# Antibody changes against an ABM domain-containing protein

The target was an ABM domain-containing protein from Actinomycetes.

Target sequence: MTFAVVSVHSPRAEHRDAVLDSMQRYSGVARSQPGLVWTGVVDDAGGRFVGIAVWENEDAARRAAPALMAEVGDDPFTTWDEHPIDSLRGLLR

Starting antibody Fv, numbered sequentially along each chain: VH: EVKLEESGAELVRPGASVTLSCAASGYTFTDYKMHWVKQPPVGGLEWIGTLDPGKGKTAYNQNFKGRATLTADKSSSTAYMELRSLTSEDSAVYYCTRSQSTRRKKSGSGWMDYWGQGTSVTVSS VL: DIQMTQSPSSLSASLGGKVTITCQSSQDVFELLGWYQHKPGKGPRLLIHYAYVLQPDIPSRFSGSGSGRDYSFSISNLEPEDTATYYCLQRFDESRTFGAGTKLELK

A model of the two together, with the target as the first chain:
């Protein structure tokens, strides 16, 4: 059963490009990981970015996570974003 | 062999400043960030701040912002922490510890993976 | 500021037994949570990174789990050398926050 990982960023205006770059680096690492089905970043035109990664199963997402977080985990999101990252993980129905 | 050699014990008066040093060897100094961590006599570990000696960037715990200054000398591979306006609550063991910040990030990158022996600071009147 | 709540503050356990320590963060830390062992006279030792990945040379009787805001650390088949204080550490963003620590004593 496919598994989705979703994150919502609310970047401050002066940090919008940095947040997008971080999310695109995350997506780039995800594309090299076994079991990725699809990934992308939604720009909602209201200033938020929504990152989506869909995996073949939860185990694939779990195995990829250390490499993904090695890429972006030190990024200063509390400086960049107005609000904490909102996230959702679950089975895609 | 990786080594982080910290400076010797300090006995200081309230209101003074102290500068602790951490001499690194056995690895490329600028490939790692250096962190400083406080262990009070009672209580647990508290992160003070981080210096990236390659990029010169610092980050500090709010509890120490304005009182702690982290620097490094790349030529001697030595990190320093200055702590100002000391009180008895600053009496503690202070550790330096590194984390890998290299261009080739791995699963274990970014974790404090090697620690110095600690420096004891005693603040007394 | 990310707060870490670690429980319990102390444990007493028998050799060969199992213990479990928990940490809760004030916000999601995205599995950027590690577990450290600290013995008197030495610097802390990293046991587990990314919530569940064992460091090289750490026995498999140490384990970690969790996600989001809730994390657990277990030691099975307790040995005398496991007497120590254990800390979780979050490293999301640029900040670092240790849990208050758990003192483990073996009888």
């Amino acid at each position: 059963m496919t598994f989705a990982v979703v994150s919502v960023h609310s970047p401050r205006a002066e940090h919008r490009d940095a947040v997008l770059d971080s999310m695109q680096r995350y997506s780039g690492v995800a594309r090299s990981q076994p079991g990725l089905v699809w990934t992308g970043v939604v720009d909602d035109a209201g200033g938020r970015f929504v990152g989506i990664a869909v995996w073949e199963n939860e185990d694939a997402a779990r195995r990829a996570a250390p490499a993904l977080m090695a890429e972006v985990g030190d990024d200063p999101f509390t400086t960049w974003d107005e609000h904490p990252i909102d996230s959702l993980r679950g089975l895609l129905r | 062999e990786v080594k982080l050699e910290e400076s010797g014990a300090e006995l200081v008066r309230p209101g003074a400043s102290v500068t602790l040093s951490c001499a690194a060897s056995g690895y490329t100094f600028t490939d790692y960030k250096m962190h400083w961590v406080k262990q009070p006599p009672v209580g647990g570990l508290e992160w003070i701040g981080t210096l990236d000696p390659g990029k010169g960037k610092t980050a500090y715990n709010q509890n120490f912002k304005g009182r702690a200054t982290l620097t490094a000398d790349k030529s001697s591979s030595t990190a320093y922490m200055e702590l100002r306006s000391l009180t008895s609550e600053d009496s503690a063991v202070y550790y330096c510890t590194r984390s890998q910040s290299t261009r080739r990030k791995k699963s274990g990158s970014g974790w404090m993976d090697y620690w110095g022996q600690g420096t004891s600071v005693t603040v007394s009147s | 500021d990310i707060q870490m709540t670690q429980s319990p503050s102390s444990l007493s356990a028998s050799l060969g037994g199992k213990v479990t320590i928990t940490c809760q963060s004030s916000q999601d830390v995205f599995e950027l949570l590690g577990w450290y062992q600290h013995k008197p006279g030495k610097g802390p030792r990293l046991l587990i990174h990314y919530a569940y990945v064992l460091q090289p040379d750490i026995p498999s009787r140490f384990s970690g789990s969790g996600s989001g805001r809730d994390y657990s650390f277990s030691i099975s088949n307790l040995e005398p050398e496991d007497t120590a204080t254990y800390y979780c550490l979050q490293r999301f963003d640029e900040s670092r926050t240790f849990g208050a620590g758990t003192k483990l004593e073996l009888k």

Every structure and binding effect described here was predicted by computation, not measured.

## Histidine in place of light-chain Leu32

With histidine in place of Leu32 in CDR-L1, predicted affinity fell sharply. The leucine had packed against target Met69 and Gly73, whereas the mutant could not be placed reliably on the target. A polar ring probably suited this nonpolar spot poorly. The starting antibody remained the template.

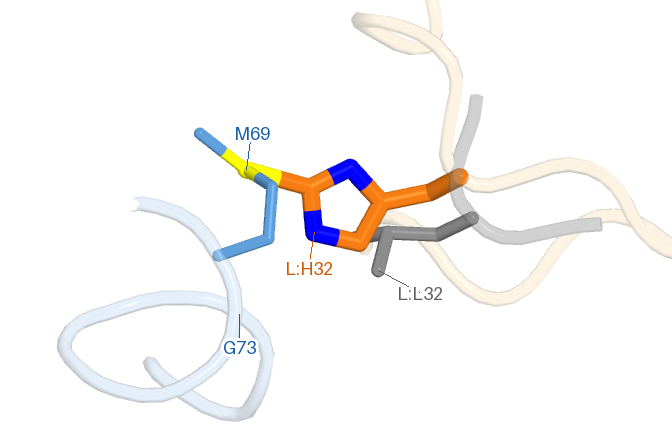
Histidine in place of light-chain Leu32 near target Met69 and Gly73, with the old side chain gray, the new one orange and target residues blue. Throughout, dashed lines are the polar contacts of just the one model drawn; some don't hold up in repeat predictions, and the text doesn't count them.

## Histidine in place of light-chain Tyr50

Histidine in place of Tyr50 in CDR-L2 came out ahead in the prediction. Tyrosine had hydrogen-bonded to the backbone of target Pro66 and Ala70 and lain against Pro66 and Met69. Histidine gave up those bonds but kept the packing and added Ala65. Heavy-chain Thr102 also reached target Asp74, and light-chain Val53 reached Pro66. In this setting, a ring against the helix apparently mattered more than the hydrogen bonds. This mutant became the template.

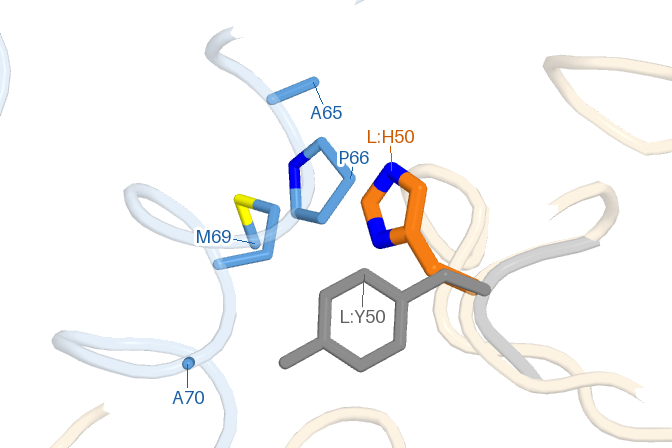
Histidine in place of light-chain Tyr50, with target Ala65, Pro66, Met69 and Ala70.

## Phenylalanine in place of light-chain Tyr52

Phenylalanine in place of Tyr52 in CDR-L2 was predicted to be deleterious. The ring still rested on target Arg62, but without a hydroxyl it could not bond to that residue's backbone. Light-chain His50 lost Ala65 and Met69, and Val53 lost Pro66. A new hydrogen bond from heavy-chain Thr102 to target Asp74 seemingly did not make up for the looser loop, and the template kept its tyrosine.

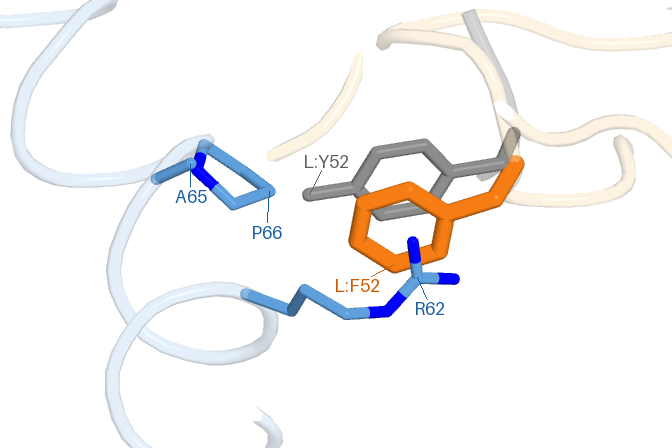
Phenylalanine in place of light-chain Tyr52, with target Arg62, Ala65 and Pro66.

## Histidine in place of light-chain Glu94

The mutant with histidine in place of Glu94 in CDR-L3 came out far behind in the prediction. Glutamate had packed against Pro76 in a target loop, and the mutant had no trustworthy binding arrangement. That modest contact did not explain so large a loss. The change was dropped.

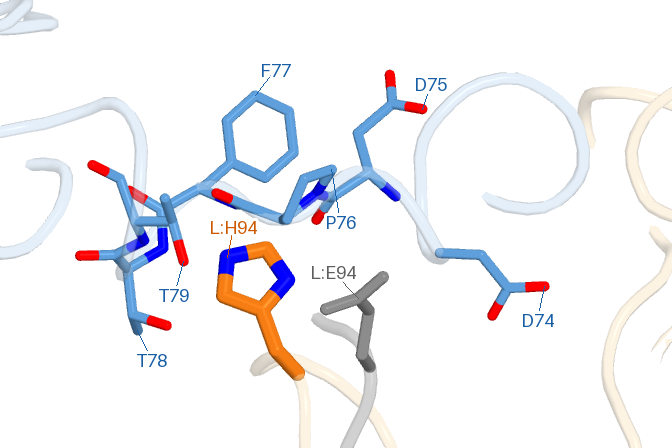
Histidine in place of light-chain Glu94, laid onto the template's pose, with target residues Asp74 through Thr79.

## Glutamate in place of light-chain Asp28

Predicted affinity hardly moved with glutamate in place of Asp28 in CDR-L1. Aspartate had hydrogen-bonded to Ser87 on a target strand, while the longer side chain, with the same charge, found no lasting partner. The bond therefore seemed to contribute little. The template was unchanged.

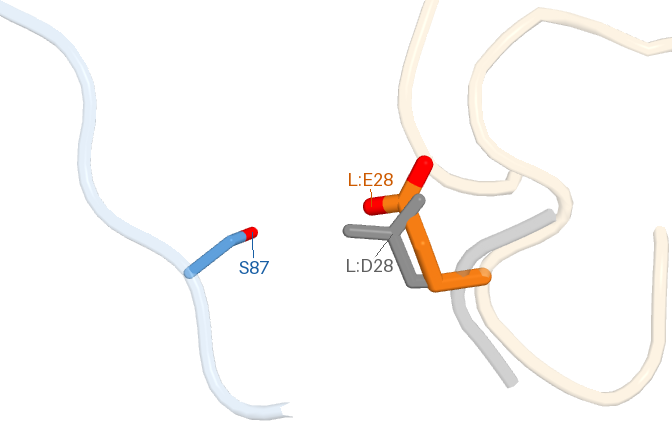
Glutamate in place of light-chain Asp28, with target Ser87.

## Leucine and arginine in place of light-chain Tyr52 and Val53

Leucine in place of Tyr52, together with arginine in place of Val53, lowered predicted affinity steeply. Leucine lost the tyrosine's hold on target Arg62. Valine had packed on Pro66, but arginine only grazed Pro66 and Arg62, where like charges may have repelled. Light-chain His50 also slipped off Ala65 and Met69, although heavy-chain Thr102 gained target Ala70 and light-chain Phe30 gained Ser87. The loss could not be assigned to either CDR-L2 change, and neither was kept.

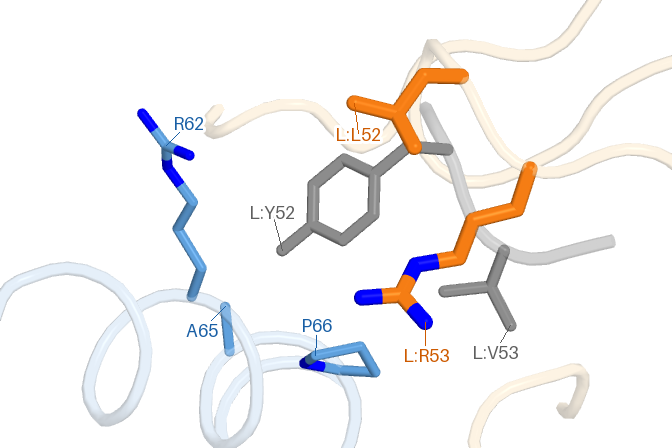
Leucine and arginine in place of light-chain Tyr52 and Val53, with target Arg62, Ala65 and Pro66.

## Threonine in place of heavy-chain Lys106

Threonine in place of Lys106 in CDR-H3 was predicted to be neutral. Both side chains merely brushed target Ala70. Nearby, heavy-chain Ser107 settled on target Pro66, while Thr102 left Asp74 and Lys105 lost its salt bridge to Glu71. This loop could apparently exchange contacts at little cost. Lysine stayed in the template.

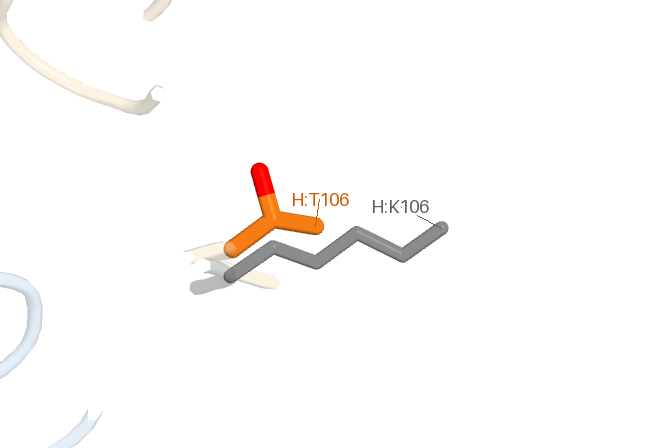
Threonine in place of heavy-chain Lys106, with no target residue close enough to draw.

## Alanine in place of heavy-chain Ser107

Alanine in place of Ser107 in CDR-H3 came out about level in the prediction. Serine had skimmed target Pro66, Ala67 and Ala70. Alanine packed on Pro66, but light-chain Val53 lost its contact with that proline. A methyl group was perhaps too small to gain much from this nonpolar surface, and the change was not adopted.

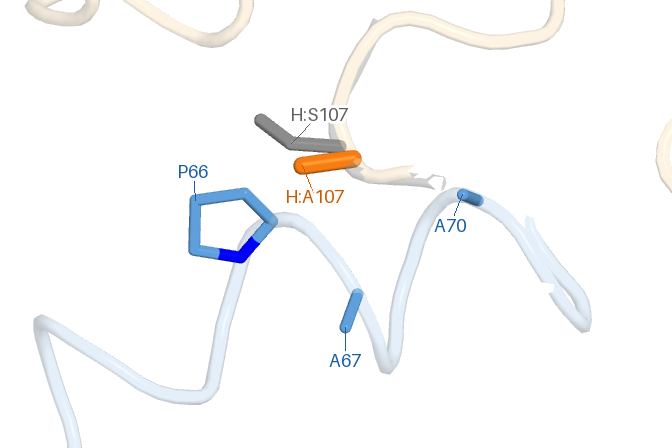
Alanine in place of heavy-chain Ser107, with target Pro66, Ala67 and Ala70.

## Leucine in place of heavy-chain Ser109 and alanine in place of light-chain Tyr52

Pairing leucine in place of heavy-chain Ser109 with alanine in place of light-chain Tyr52 was predicted to be strongly deleterious. In CDR-H3, leucine packed on target Ala70, which serine had scarcely reached. Alanine lost the contact with Arg62, and the antibody bound in a different orientation. As in the earlier double mutant, removing the ring at position 52 was a plausible cause, though it was not isolated. The template stood.

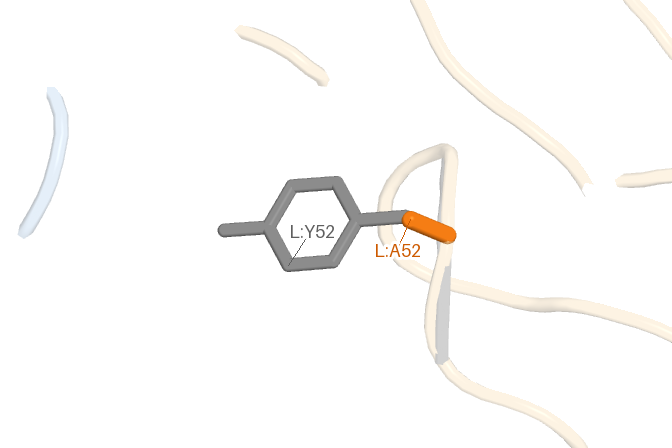
Alanine in place of light-chain Tyr52, with the old binder laid onto the new pose and no target residue close enough to draw.

## Serine in place of light-chain Arg91

Predicted affinity fell with serine in place of Arg91 in CDR-L3. Arginine had formed a salt bridge with target Asp74, while the short, uncharged serine made only glancing contact with Gly73 and Asp74. Heavy-chain Lys105 also lost its bridge to target Glu71, though light-chain Asp93 gained a bond to the backbone of target Phe77. The acidic loop appeared to favor a long, positive partner, and arginine was retained.

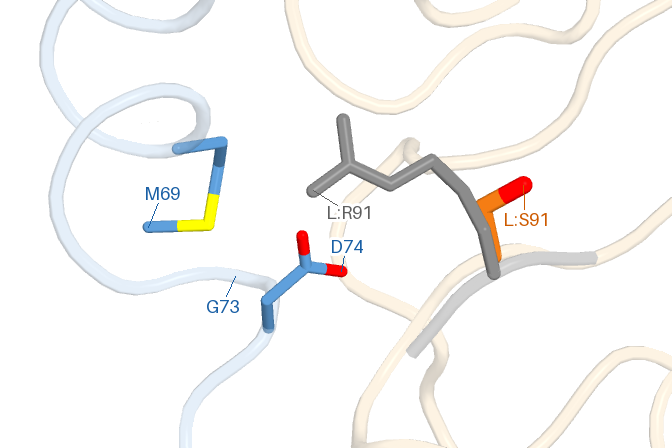
Serine in place of light-chain Arg91, with target Met69, Gly73 and Asp74.

## Isoleucine in place of heavy-chain Ser107 and phenylalanine in place of light-chain Tyr52

With isoleucine in place of heavy-chain Ser107 and phenylalanine in place of light-chain Tyr52, predicted affinity rose. Isoleucine packed on target Pro66 and Ala67, which serine had only skimmed. Phenylalanine again lacked the backbone bond, but now covered both Arg62 and Pro66. Heavy-chain Thr102 and Lys105 gained hydrogen bonds to target Asp74 and the Glu71 backbone, respectively. Heavy-chain Lys33 lost its bridge to Asp74, and light-chain His50 lost Ala65 and Met69.

Phenylalanine alone had fallen behind this same template, so adding isoleucine made the difference, probably by covering more nonpolar helix surface. Whether isoleucine needed the phenylalanine was untested. Both changes entered the template.

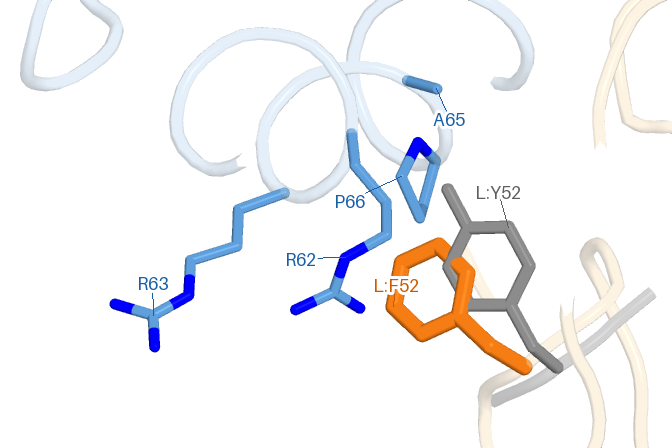
Phenylalanine in place of light-chain Tyr52, with target Arg62, Arg63, Ala65 and Pro66.

## Threonine and leucine in place of heavy-chain Pro53 and Gly108, and tyrosines in place of light-chain Glu31 and His50

This mutant had threonine in place of heavy-chain Pro53, leucine in place of heavy-chain Gly108, and tyrosine in place of both light-chain Glu31 and His50. It came out ahead in the prediction.

Neither heavy-chain position, in CDR-H2 and CDR-H3 respectively, touched the target steadily before or after. In CDR-L1, Tyr31 traded the glutamate's salt bridge with target Arg89 for packing on Arg62 and Ala65. The restored Tyr50 covered Pro66 and Met69, where histidine had retained only Pro66. CDR-H3 contacts also shifted: Lys106 packed on target Ala70 and bridged to Glu71, Ser109 bonded to Asp74, and Lys105 moved away from the like-charged target Arg25.

Broader aromatic packing may have helped, but no change could be credited individually. All four were carried forward as the template.

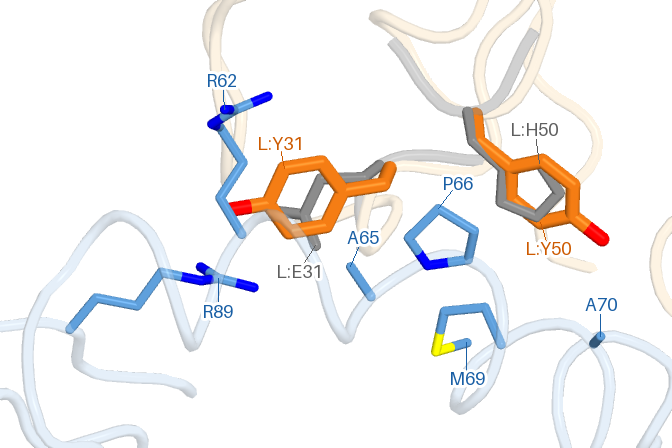
Tyrosines in place of light-chain His50 and Glu31, with target Arg62, Ala65, Pro66, Met69, Ala70 and Arg89.

## Leucine in place of heavy-chain Ile107

Leucine in place of Ile107 left predicted affinity essentially unchanged. In this template isoleucine packed on target Pro66 and Ala70, and leucine did the same. Nonpolar bulk seemed to count for more than the position of the branch. The template kept isoleucine.

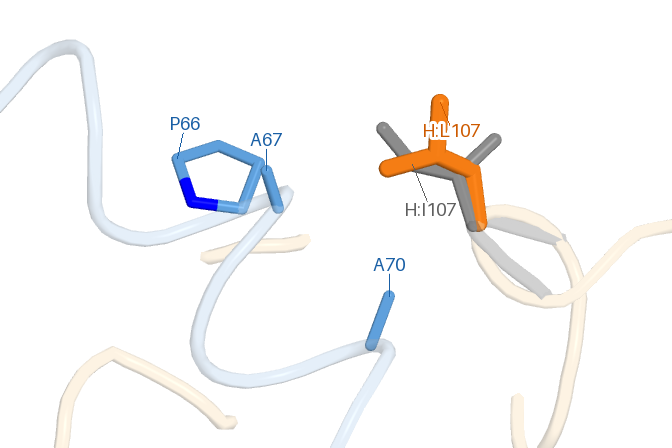
Leucine in place of heavy-chain Ile107, with target Pro66, Ala67 and Ala70.

## Lysine in place of light-chain Tyr50

Lysine in place of Tyr50 put the mutant far behind in the prediction. It still touched target Pro66 but lost Met69, and the antibody shifted. Heavy-chain Lys106 parted from target Ala70 and Glu71, and Ser109 from Asp74. A flexible, charged chain was probably a poor substitute for either ring tried on this nonpolar patch. Tyrosine stayed.

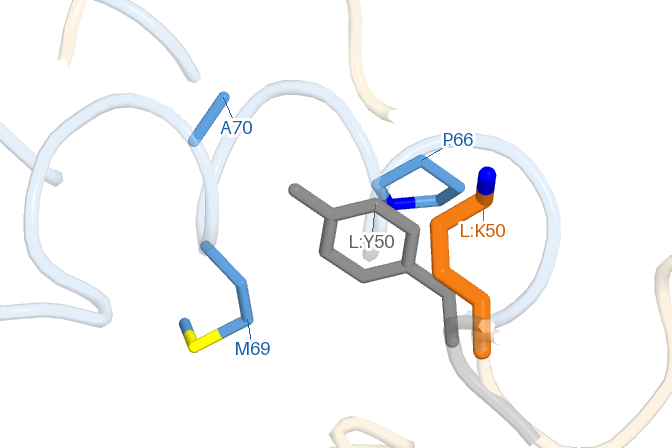
Lysine in place of light-chain Tyr50, with target Pro66, Met69 and Ala70.

## Glycine in place of light-chain Leu32

Glycine in place of Leu32 caused a large fall in predicted affinity. Without a side chain, the packing on target Met69 and Gly73 vanished. Heavy-chain Lys106 and Ser109 lost their contacts, while Lys33, Thr102 and Lys105 took over at target Asp74 and Glu71. Together with the histidine mutant, this suggested that the site needed nonpolar bulk. The change was discarded.

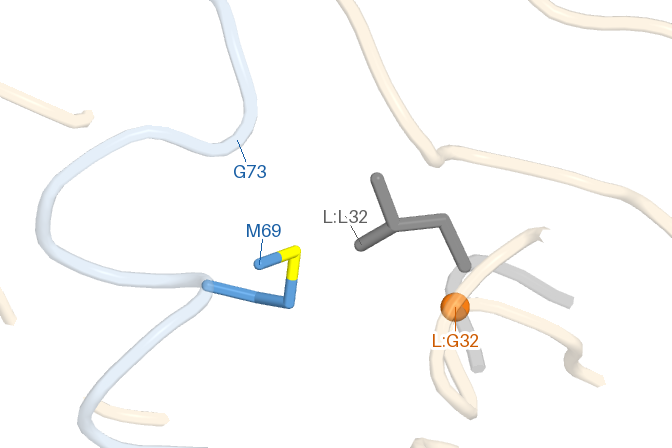
Glycine in place of light-chain Leu32, with target Met69 and Gly73.

## The resulting antibody and the target's preferences

The best design was the mutant made with four simultaneous changes, which came out far ahead of the start in the prediction and had a confidently modelled interface. It differed from the start by heavy-chain Thr53, Ile107 and Leu108 and light-chain Tyr31 and Phe52.

Final sequence: VH: EVKLEESGAELVRPGASVTLSCAASGYTFTDYKMHWVKQPPVGGLEWIGTLDTGKGKTAYNQNFKGRATLTADKSSSTAYMELRSLTSEDSAVYYCTRSQSTRRKKILSGWMDYWGQGTSVTVSS VL: DIQMTQSPSSLSASLGGKVTITCQSSQDVFYLLGWYQHKPGKGPRLLIHYAFVLQPDIPSRFSGSGSGRDYSFSISNLEPEDTATYYCLQRFDESRTFGAGTKLELK

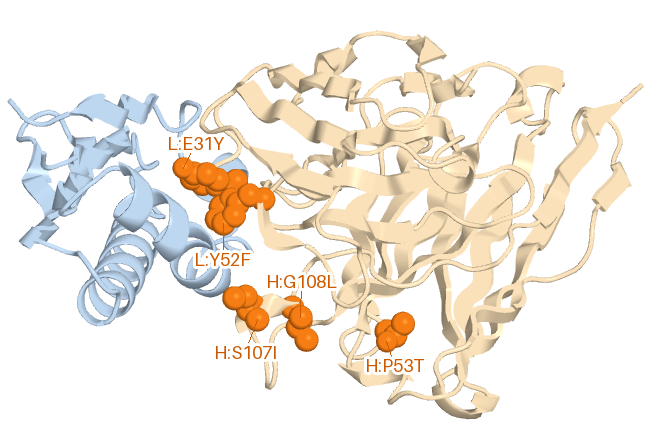
The whole final complex, with the target pale blue, the binder pale orange and side chains that differ from the start as orange spheres.

The predictions favored nonpolar and aromatic cover over the target's helical surface from Arg62 to Ala70. That meant leucine at light-chain 32 against Met69, rings at light-chain 50 and 52, and isoleucine or leucine at heavy-chain 107 against Pro66. Which ring did best depended on the other changes present, and light-chain Tyr31 extended the cover without being tested alone.

Beside this surface, the predictions favored light-chain Arg91 opposite target Asp74, while the CDR-H3 partners of Glu71 and Asp74 varied. Light-chain Phe30 and Phe92 packed on target Ile85, and light-chain Asp93 bonded to target Thr78, but these positions were never changed.

The changes to avoid, as predicted, were all in the light chain: histidine or glycine at 32, lysine at 50, serine at 91, histidine at 94 and, judging only from double mutants, loss of the ring at 52.